Editing a minibinder against a (2Fe-2S) ferredoxin domain-containing protein

The surface that the binder covers takes in several of the target's β-strands, the loops beside them and parts of its helices, mixing hydrophobic side chains with charged ones. The target is a (2Fe-2S) ferredoxin domain-containing protein from Actinomycetota, possibly a single domain of it, and the binder is a 94-residue minibinder. All structures and binding outcomes here come from a structure prediction model, and none has been measured in an assay.

Target sequence: MASKLQKRVSKARLDTMQRHVLVCVDGDCGGKTVAKALRKAVASQGLRATVSVAKVDCLDVCTKGTIAVVYPEGTWYAGLDEKAVERLVTQHLRDGRVVEDLVFHRNPLEARCFVDRLDQTG

Starting binder: GKKYSPKEMAKAAVEALKKALKKNLTLEELKKELKKDFDNVVVGINDESDKKIKQHSIMASDKDKKYVVVLHILRDGDAIEAALLPYQKDPKDD

At the outset, the binder's first strand runs along the target's K55 to D57, joined by backbone hydrogen bonds. Its second and third strands cover the target's H20, L22, Y71 and W76, and its fourth reaches the target's L109, F114 and V115. Each design edits the binder and is compared with the baseline, the best-ranked sequence up to that point.

1. After A83F and L84I, the predicted affinity for the target is lower. In the baseline's fourth strand, A83 rests against the target's V115 and L84 grazes the target's F114. The model cannot place the edited binder reliably, so the new contacts are unknown. Phenylalanine may be too large for alanine's place, though either edit could be responsible. Neither is kept.

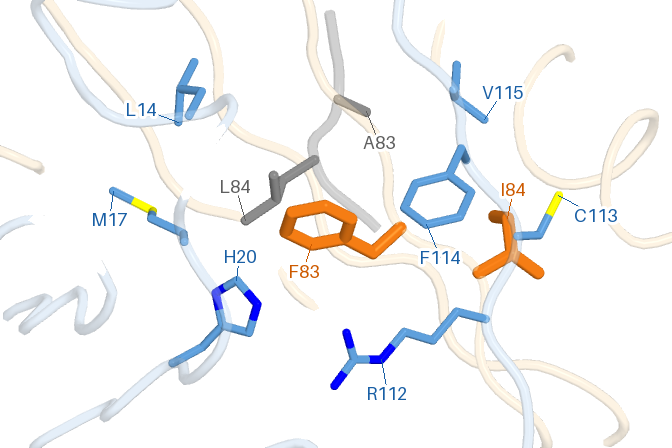
A83F and L84I, laid onto the earlier pose near the target's R112 to V115, with old side chains gray, new ones orange and target residues blue. These views use one predicted model apiece and draw its polar contacts as dashes; only those that persist from model to model count as bonds in the text.

2. N46Y with D90L seems to diminish predicted affinity sharply. N46, in the binder's first strand, hydrogen-bonds to the target's R39 and S52 and lies against its A54, while the binder's loop residue D90 only skims the target's P108. No dependable complex emerges. Replacing a compact, hydrogen-bonding amide with a large ring is the likelier cause, although the edits are not tested apart. Both are dropped.

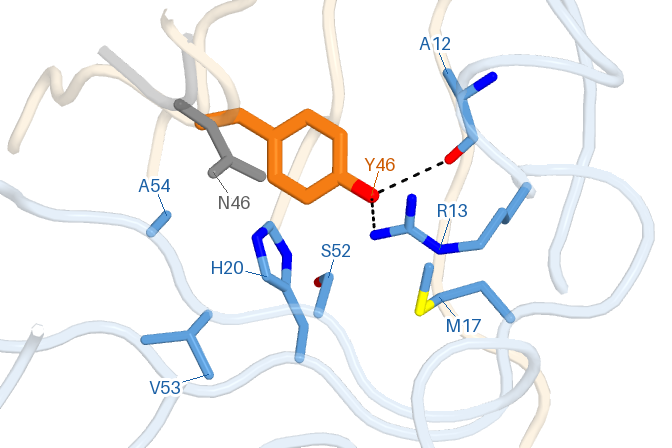
N46Y, with the target's S52, V53 and A54 among the residues drawn.

3. E81D with D90S pushes predicted binding downward. E81, in the binder's fourth strand, contacts the target's L5, and aspartate keeps its charge on a shorter side chain. Serine removes the charge from the binder's position 90, at the margin of the interface. The new pose is too uncertain to show which change matters, and the baseline stands.

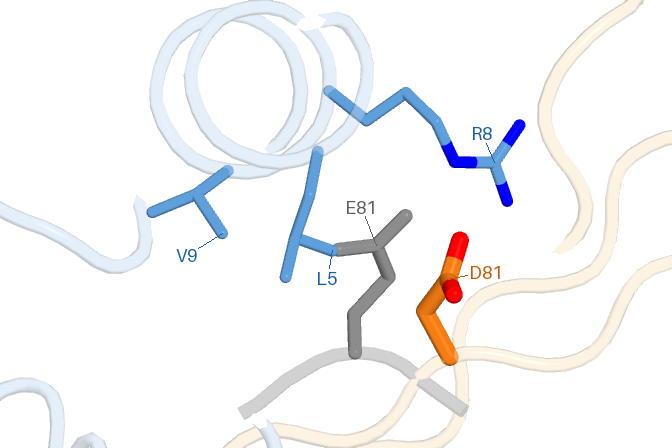
E81D beside the target's L5, R8 and V9.

4. The model suggests that V42L with D90I leaves affinity about where it was. In the binder's first strand, V42 touches the target's V56 and L59, whereas leucine retains only L59. The binder's I90 finds no lasting partner. Backbone hydrogen bonding between the binder's V43 and the target's D57 disappears, while the binder's P86 gains the target's R112. Such changes may offset one another, and the edits are not retained.

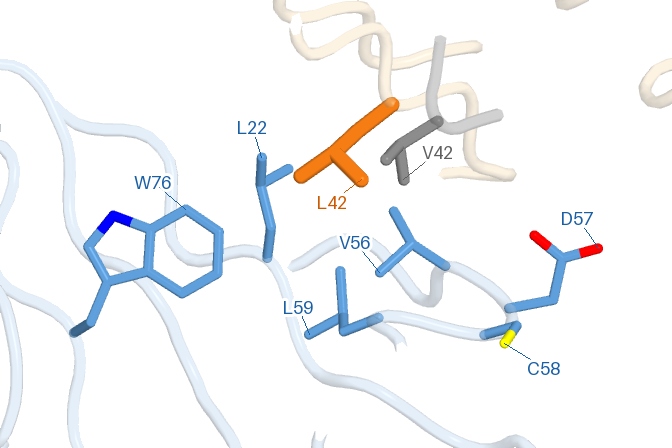
V42L near the target's V56, D57, C58 and L59.

5. E81Q appears to improve predicted binding to the target. Glutamine is about the size of glutamate but neutral, and it trades contact with the target's L5 for a light touch on both L5 and R8. That alone hardly explains the gain. The whole pose shifts, however: the binder's K65 forms a salt bridge with the target's D60 and meets its W76, while the bridge from the binder's K31 to the target's D57 breaks. The benefit may lie in this repositioning, and the design becomes the baseline.

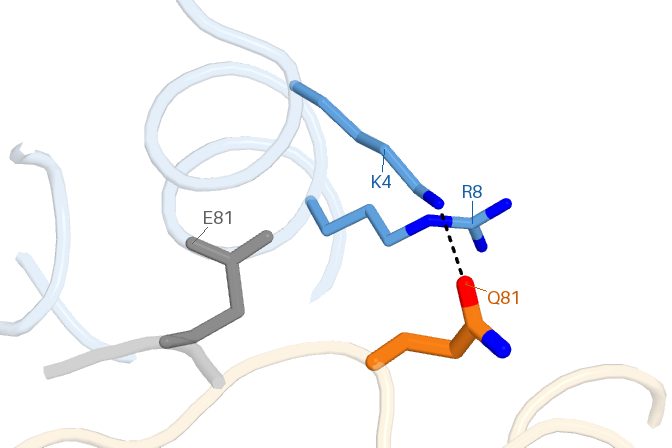
E81Q near the target's K4 and R8, with the old binder laid onto the new pose.

6. After V14I, the predicted affinity for the target is far lower. V14, in the binder's first helix, sits against the target's V115 in the baseline, and the edited binder has no trustworthy placement. Isoleucine is hydrophobic and β-branched like valine and only one carbon larger, so the size of the loss is unexplained. The edit is discarded.

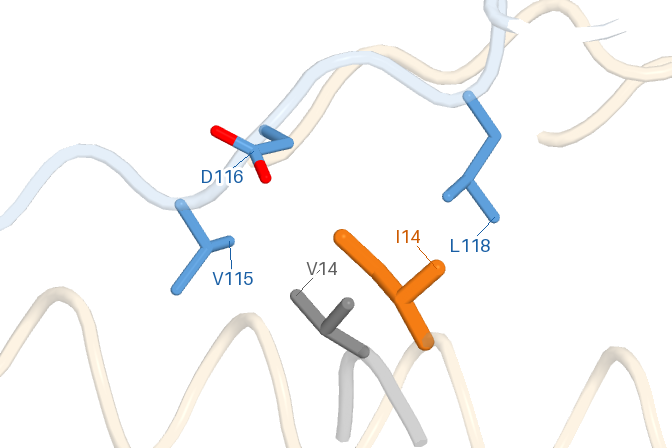
V14I, laid onto the earlier pose near the target's V115, D116 and L118.

7. G44Q seems to diminish predicted affinity greatly. G44 lies in the binder's first strand, in slight contact with the target's K55 and V56, and with glutamine there the model settles on no clear pose. Glycine has no side chain, which plausibly lets the two backbones approach closely, and glutamine may find no room. Glycine stays.

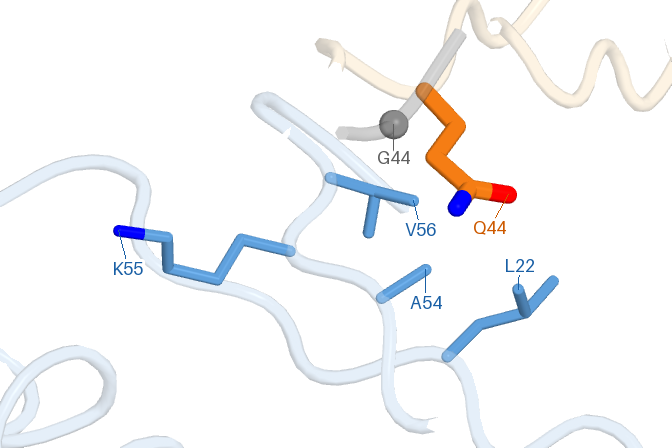
G44Q with the target's L22, A54, K55 and V56.

8. V42Y with P91D pushes predicted binding steeply downward. The binder's V42 lies against the target's V56, while its loop residue P91 has no regular partner. The resulting complex is too uncertain to read. Since leucine was tolerated at position 42 in design 4, tyrosine may exceed the space available, but an effect of losing the proline cannot be excluded. The baseline is unchanged.

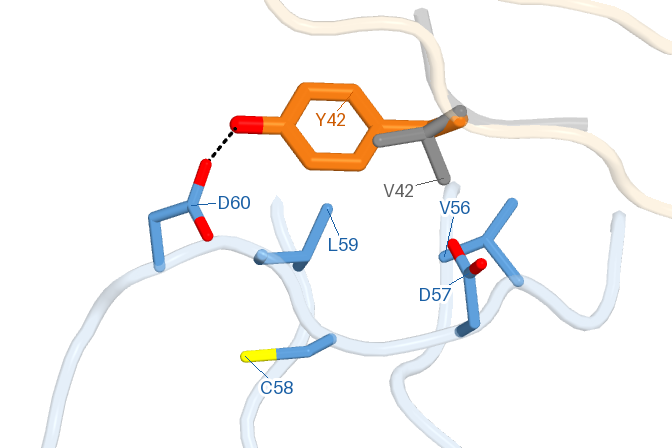
V42Y beside the target's V56 to D60.

9. The model suggests that A10L with V14T leaves affinity lower than before. Both edits fall in the binder's first helix. A10 brushes the target's C113, and leucine reaches the target's F114 instead. Threonine, shaped like valine but polar, loses the contact with the target's V115. Giving up that hydrophobic contact may outweigh what leucine adds, though the two effects are not separated. Neither edit is carried forward.

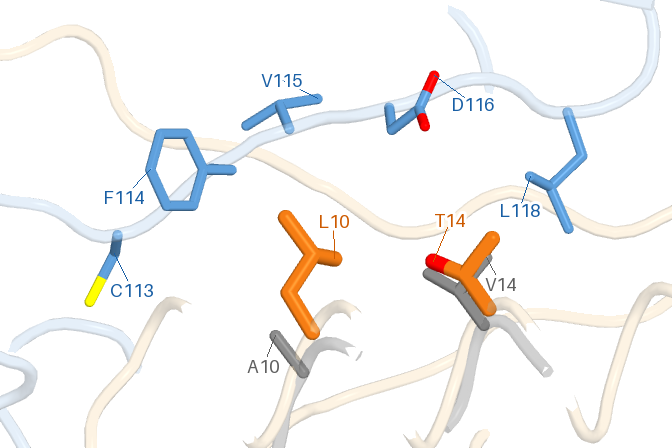
A10L and V14T near the target's C113, F114 and V115.

10. G44Y with Y87Q appears to impair predicted binding severely. The binder's G44 is close to the target's K55 and V56, and its fourth-strand Y87 lightly touches the target's A111. The model offers no credible arrangement for the new sequence. Since an edit at position 44 was already enough to cause a large loss in design 7, crowding there could account for this one, leaving the effect of Y87Q unknown. Both are set aside.

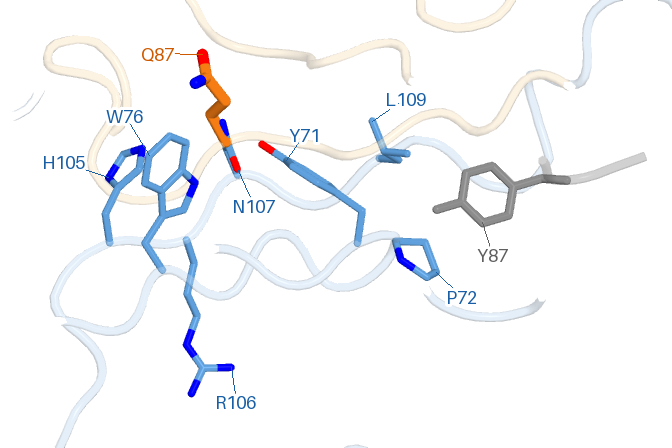
Y87Q, laid onto the earlier pose near the target's Y71, W76, N107 and L109.

11. After N40H and P86M, the predicted affinity for the target is higher. In the binder's first strand, N40 only grazes the target's D60, whereas histidine lies against it and forms a hydrogen bond. In the fourth strand, P86 has no consistent contact, but methionine reaches the target's H20 and L109. The binder's Y87 also gains backbone pairing with the target's E110, perhaps because removing proline frees the strand to align. Either edit may contribute, and both enter the baseline.

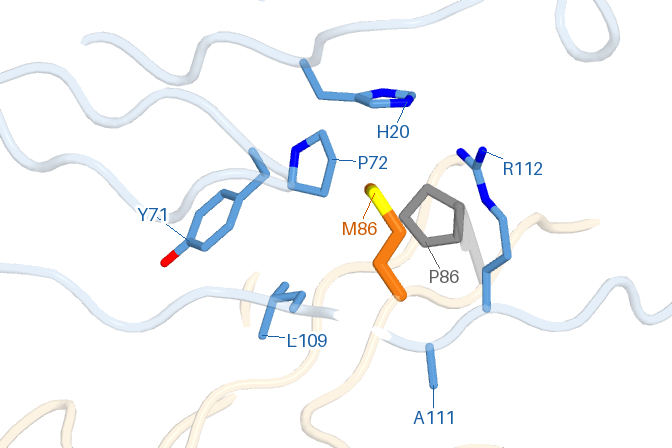
P86M near the target's H20, Y71 and L109, with the old binder laid onto the new pose.

12. K18E seems to leave predicted affinity essentially intact. K18, in the binder's first helix, skims the target's V115 and Q120, and glutamate skims only V115. Neither target residue is charged, which may be why reversing the charge matters little. Elsewhere, the salt bridge from the binder's D50 to the target's K11 is lost, and the binder's K89 meets the target's A111. Lysine is retained.

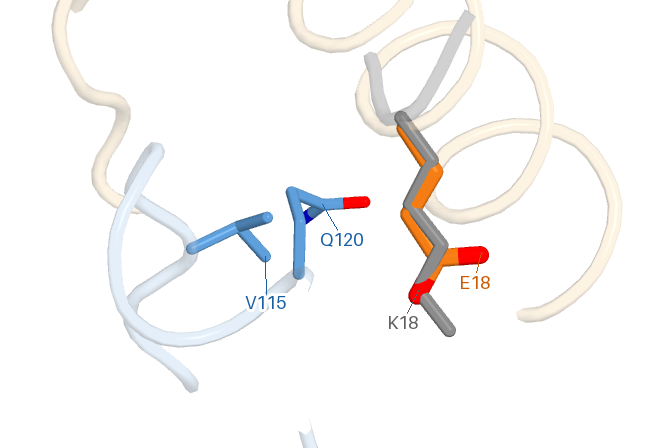
K18E with the target's V115 and Q120.

13. I80W moves predicted binding in neither direction to any real extent. I80, in the binder's fourth strand, engages the target's R117 through a backbone hydrogen bond, and tryptophan keeps only a faint contact with that residue. The large ring apparently finds no target surface to cover, so the edit adds little and is not adopted.

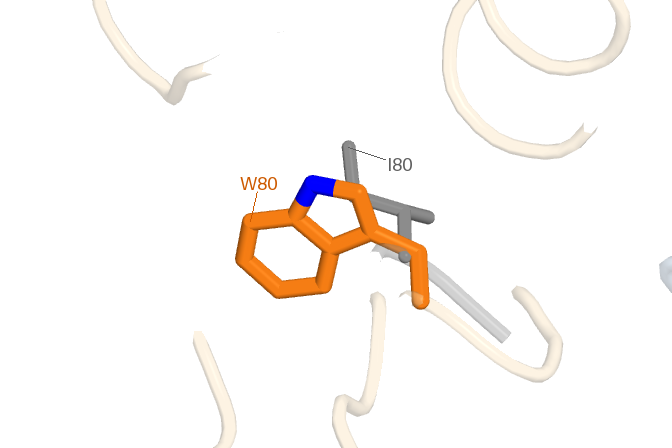
I80W, with no target residue close enough to be drawn.

14. The model suggests that K22R leaves affinity roughly where it was. K22, in the binder's first helix, just reaches the target's Q120, while arginine makes no persistent contact. Exchanging one long, positive side chain for another at the rim probably changes little, and the baseline remains.

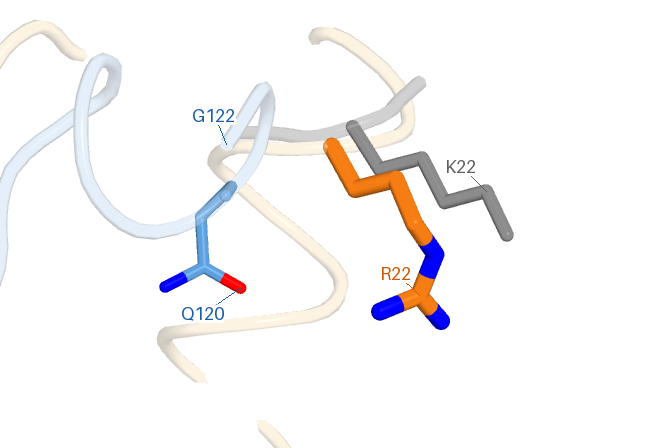
K22R near the target's Q120 and G122.

15. E48L with Q55W appears to have little effect on predicted binding. The binder's loop residue E48 contacts the target's S52 and hydrogen-bonds to the backbone of its V53, which a leucine side chain cannot do. In the binder's second strand, Q55 touches the target's A12, while tryptophan also spreads over the target's L14, M17, H20 and S52. The binder's D47 loses a salt bridge with the target's R39. Added hydrophobic contact may merely repay the polar losses, and neither edit is kept.

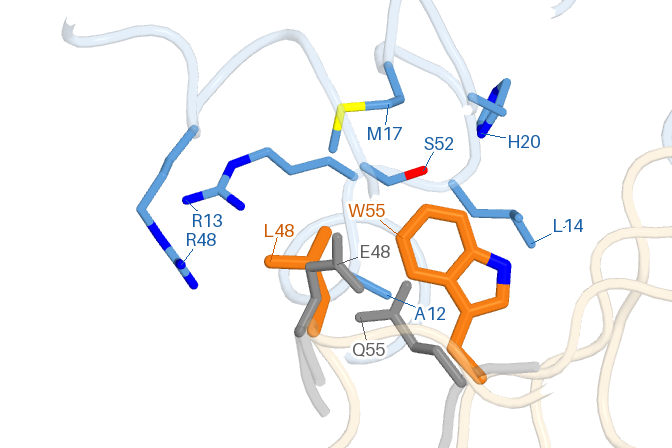
E48L and Q55W among the target's A12, L14, M17, H20 and S52.

16. After V14L and M86Q, the predicted affinity for the target is about the same. The binder's V14 now only brushes the target's C113, and leucine adds a slight contact with the target's V115. Glutamine at the binder's position 86 keeps the target's L109 but lets go of its H20. Methionine therefore seems dispensable in this pairing. Leucine's tolerance also argues against size alone explaining design 6, although the baseline has changed since then. These edits are not taken up.

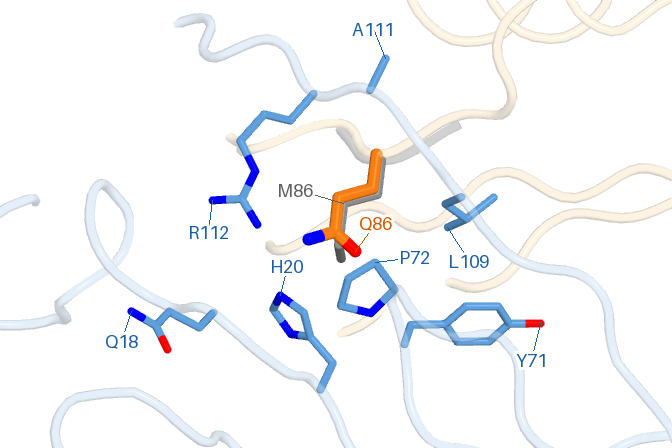
M86Q near the target's H20, Y71 and L109.

17. V68I with Q88P seems to leave predicted affinity much as it is. In the binder's third strand, V68 lies against the target's Y71, whereas isoleucine contacts the target's W76 and N107, and the binder's M59 picks up Y71. Proline at the binder's loop position 88 touches the target's L109, as glutamine does. Contacts appear to be largely redistributed, and the baseline holds.

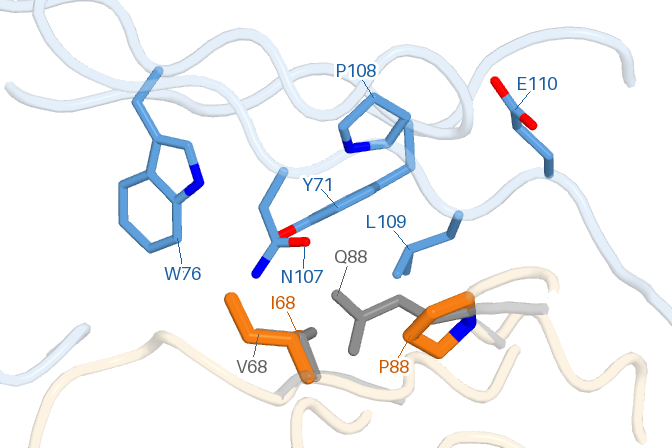
V68I and Q88P with the target's Y71, W76, N107 and L109.

18. K18E with Y87F brings no clear shift in predicted binding. The binder's E18 now rests against the target's Q120, which lysine only skims. The binder's F87 preserves tyrosine's backbone pairing with the target's E110 and A111, still covers its A111 and R112, and extends to its C113. As K18E alone is also neutral, the tyrosine hydroxyl seems unnecessary. Neither edit is carried forward.

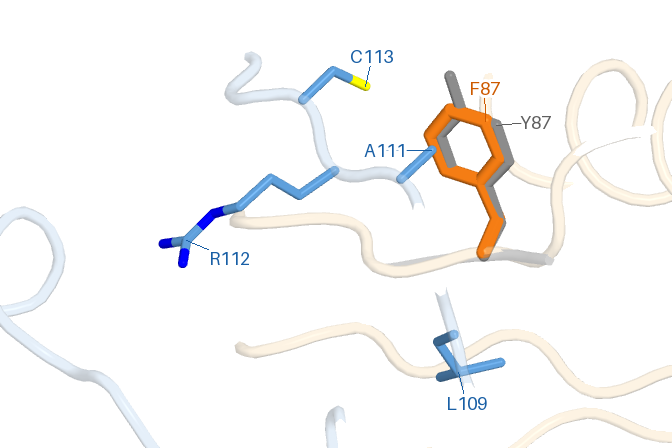
Y87F beside the target's L109, A111, R112 and C113.

19. The model suggests that L21F with V70L leaves affinity higher than before. In the binder's first helix, phenylalanine covers the same target stretch as leucine (V115, D116, R117 and Q120), although a backbone hydrogen bond to R117 is lost. In the third strand, V70 touches the target's Y71 and L109, while leucine keeps Y71 and exchanges L109 for H20 and L22. Larger hydrophobic side chains may fill these sites better. The binder's K52 also leaves the vicinity of the target's R8, possibly easing repulsion between positive charges. The edits share the credit, and both are kept.

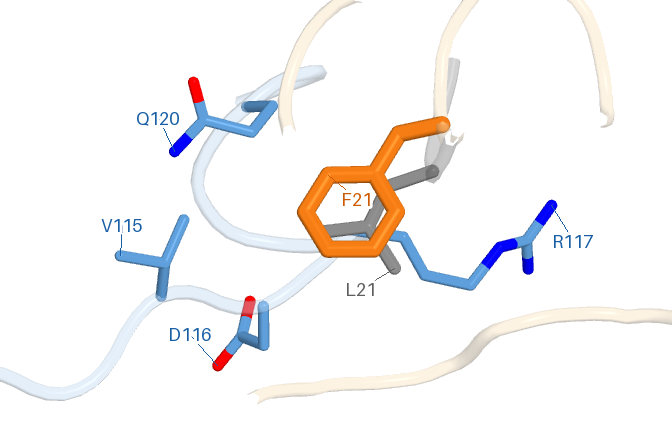
L21F with the target's V115, D116, R117 and Q120.

Design 19 is the best overall, carrying L21F, N40H, V70L, E81Q and P86M. Its interface is modelled with confidence, and its predicted binding is far better than that of the starting binder.

Final binder: GKKYSPKEMAKAAVEALKKAFKKNLTLEELKKELKKDFDHVVVGINDESDKKIKQHSIMASDKDKKYVVLLHILRDGDAIQAALLMYQKDPKDD

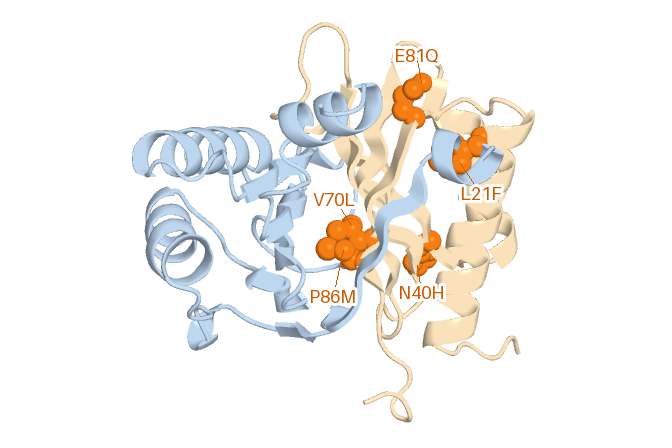
The final complex, with the target pale blue, the binder pale orange and side chains that differ from the start as orange spheres.

The predictions favor a binder that pairs backbones with two target strands: the binder's I45 and D47 with the target's K55 and V53, and its Q81, A83, L85 and Y87 along the target's E110 to R117. Between these, they favor hydrophobic side chains at binder positions 59, 68 and 70 over the target's L22, Y71 and W76, and a long side chain in place of proline at binder position 86, near the target's L109. The preferred design also sets phenylalanine at binder position 21 against the target's V115 to Q120, histidine at 40 beside the target's D60, and neutral glutamine at 81 by the target's R8. Of these substitutions, only E81Q is shown to help on its own.

Along the binder's first strand, the predictions favor glycine at 44, a modest aliphatic residue at 42 and hydrogen-bonding asparagine at 46. They disfavor G44Q and V14I outright and, less certainly because the edits come in pairs, aromatic rings at binder positions 42, 44, 46 and 83 and threonine at 14. The edits tried at binder positions 18, 22 and 80 offer no predicted gain.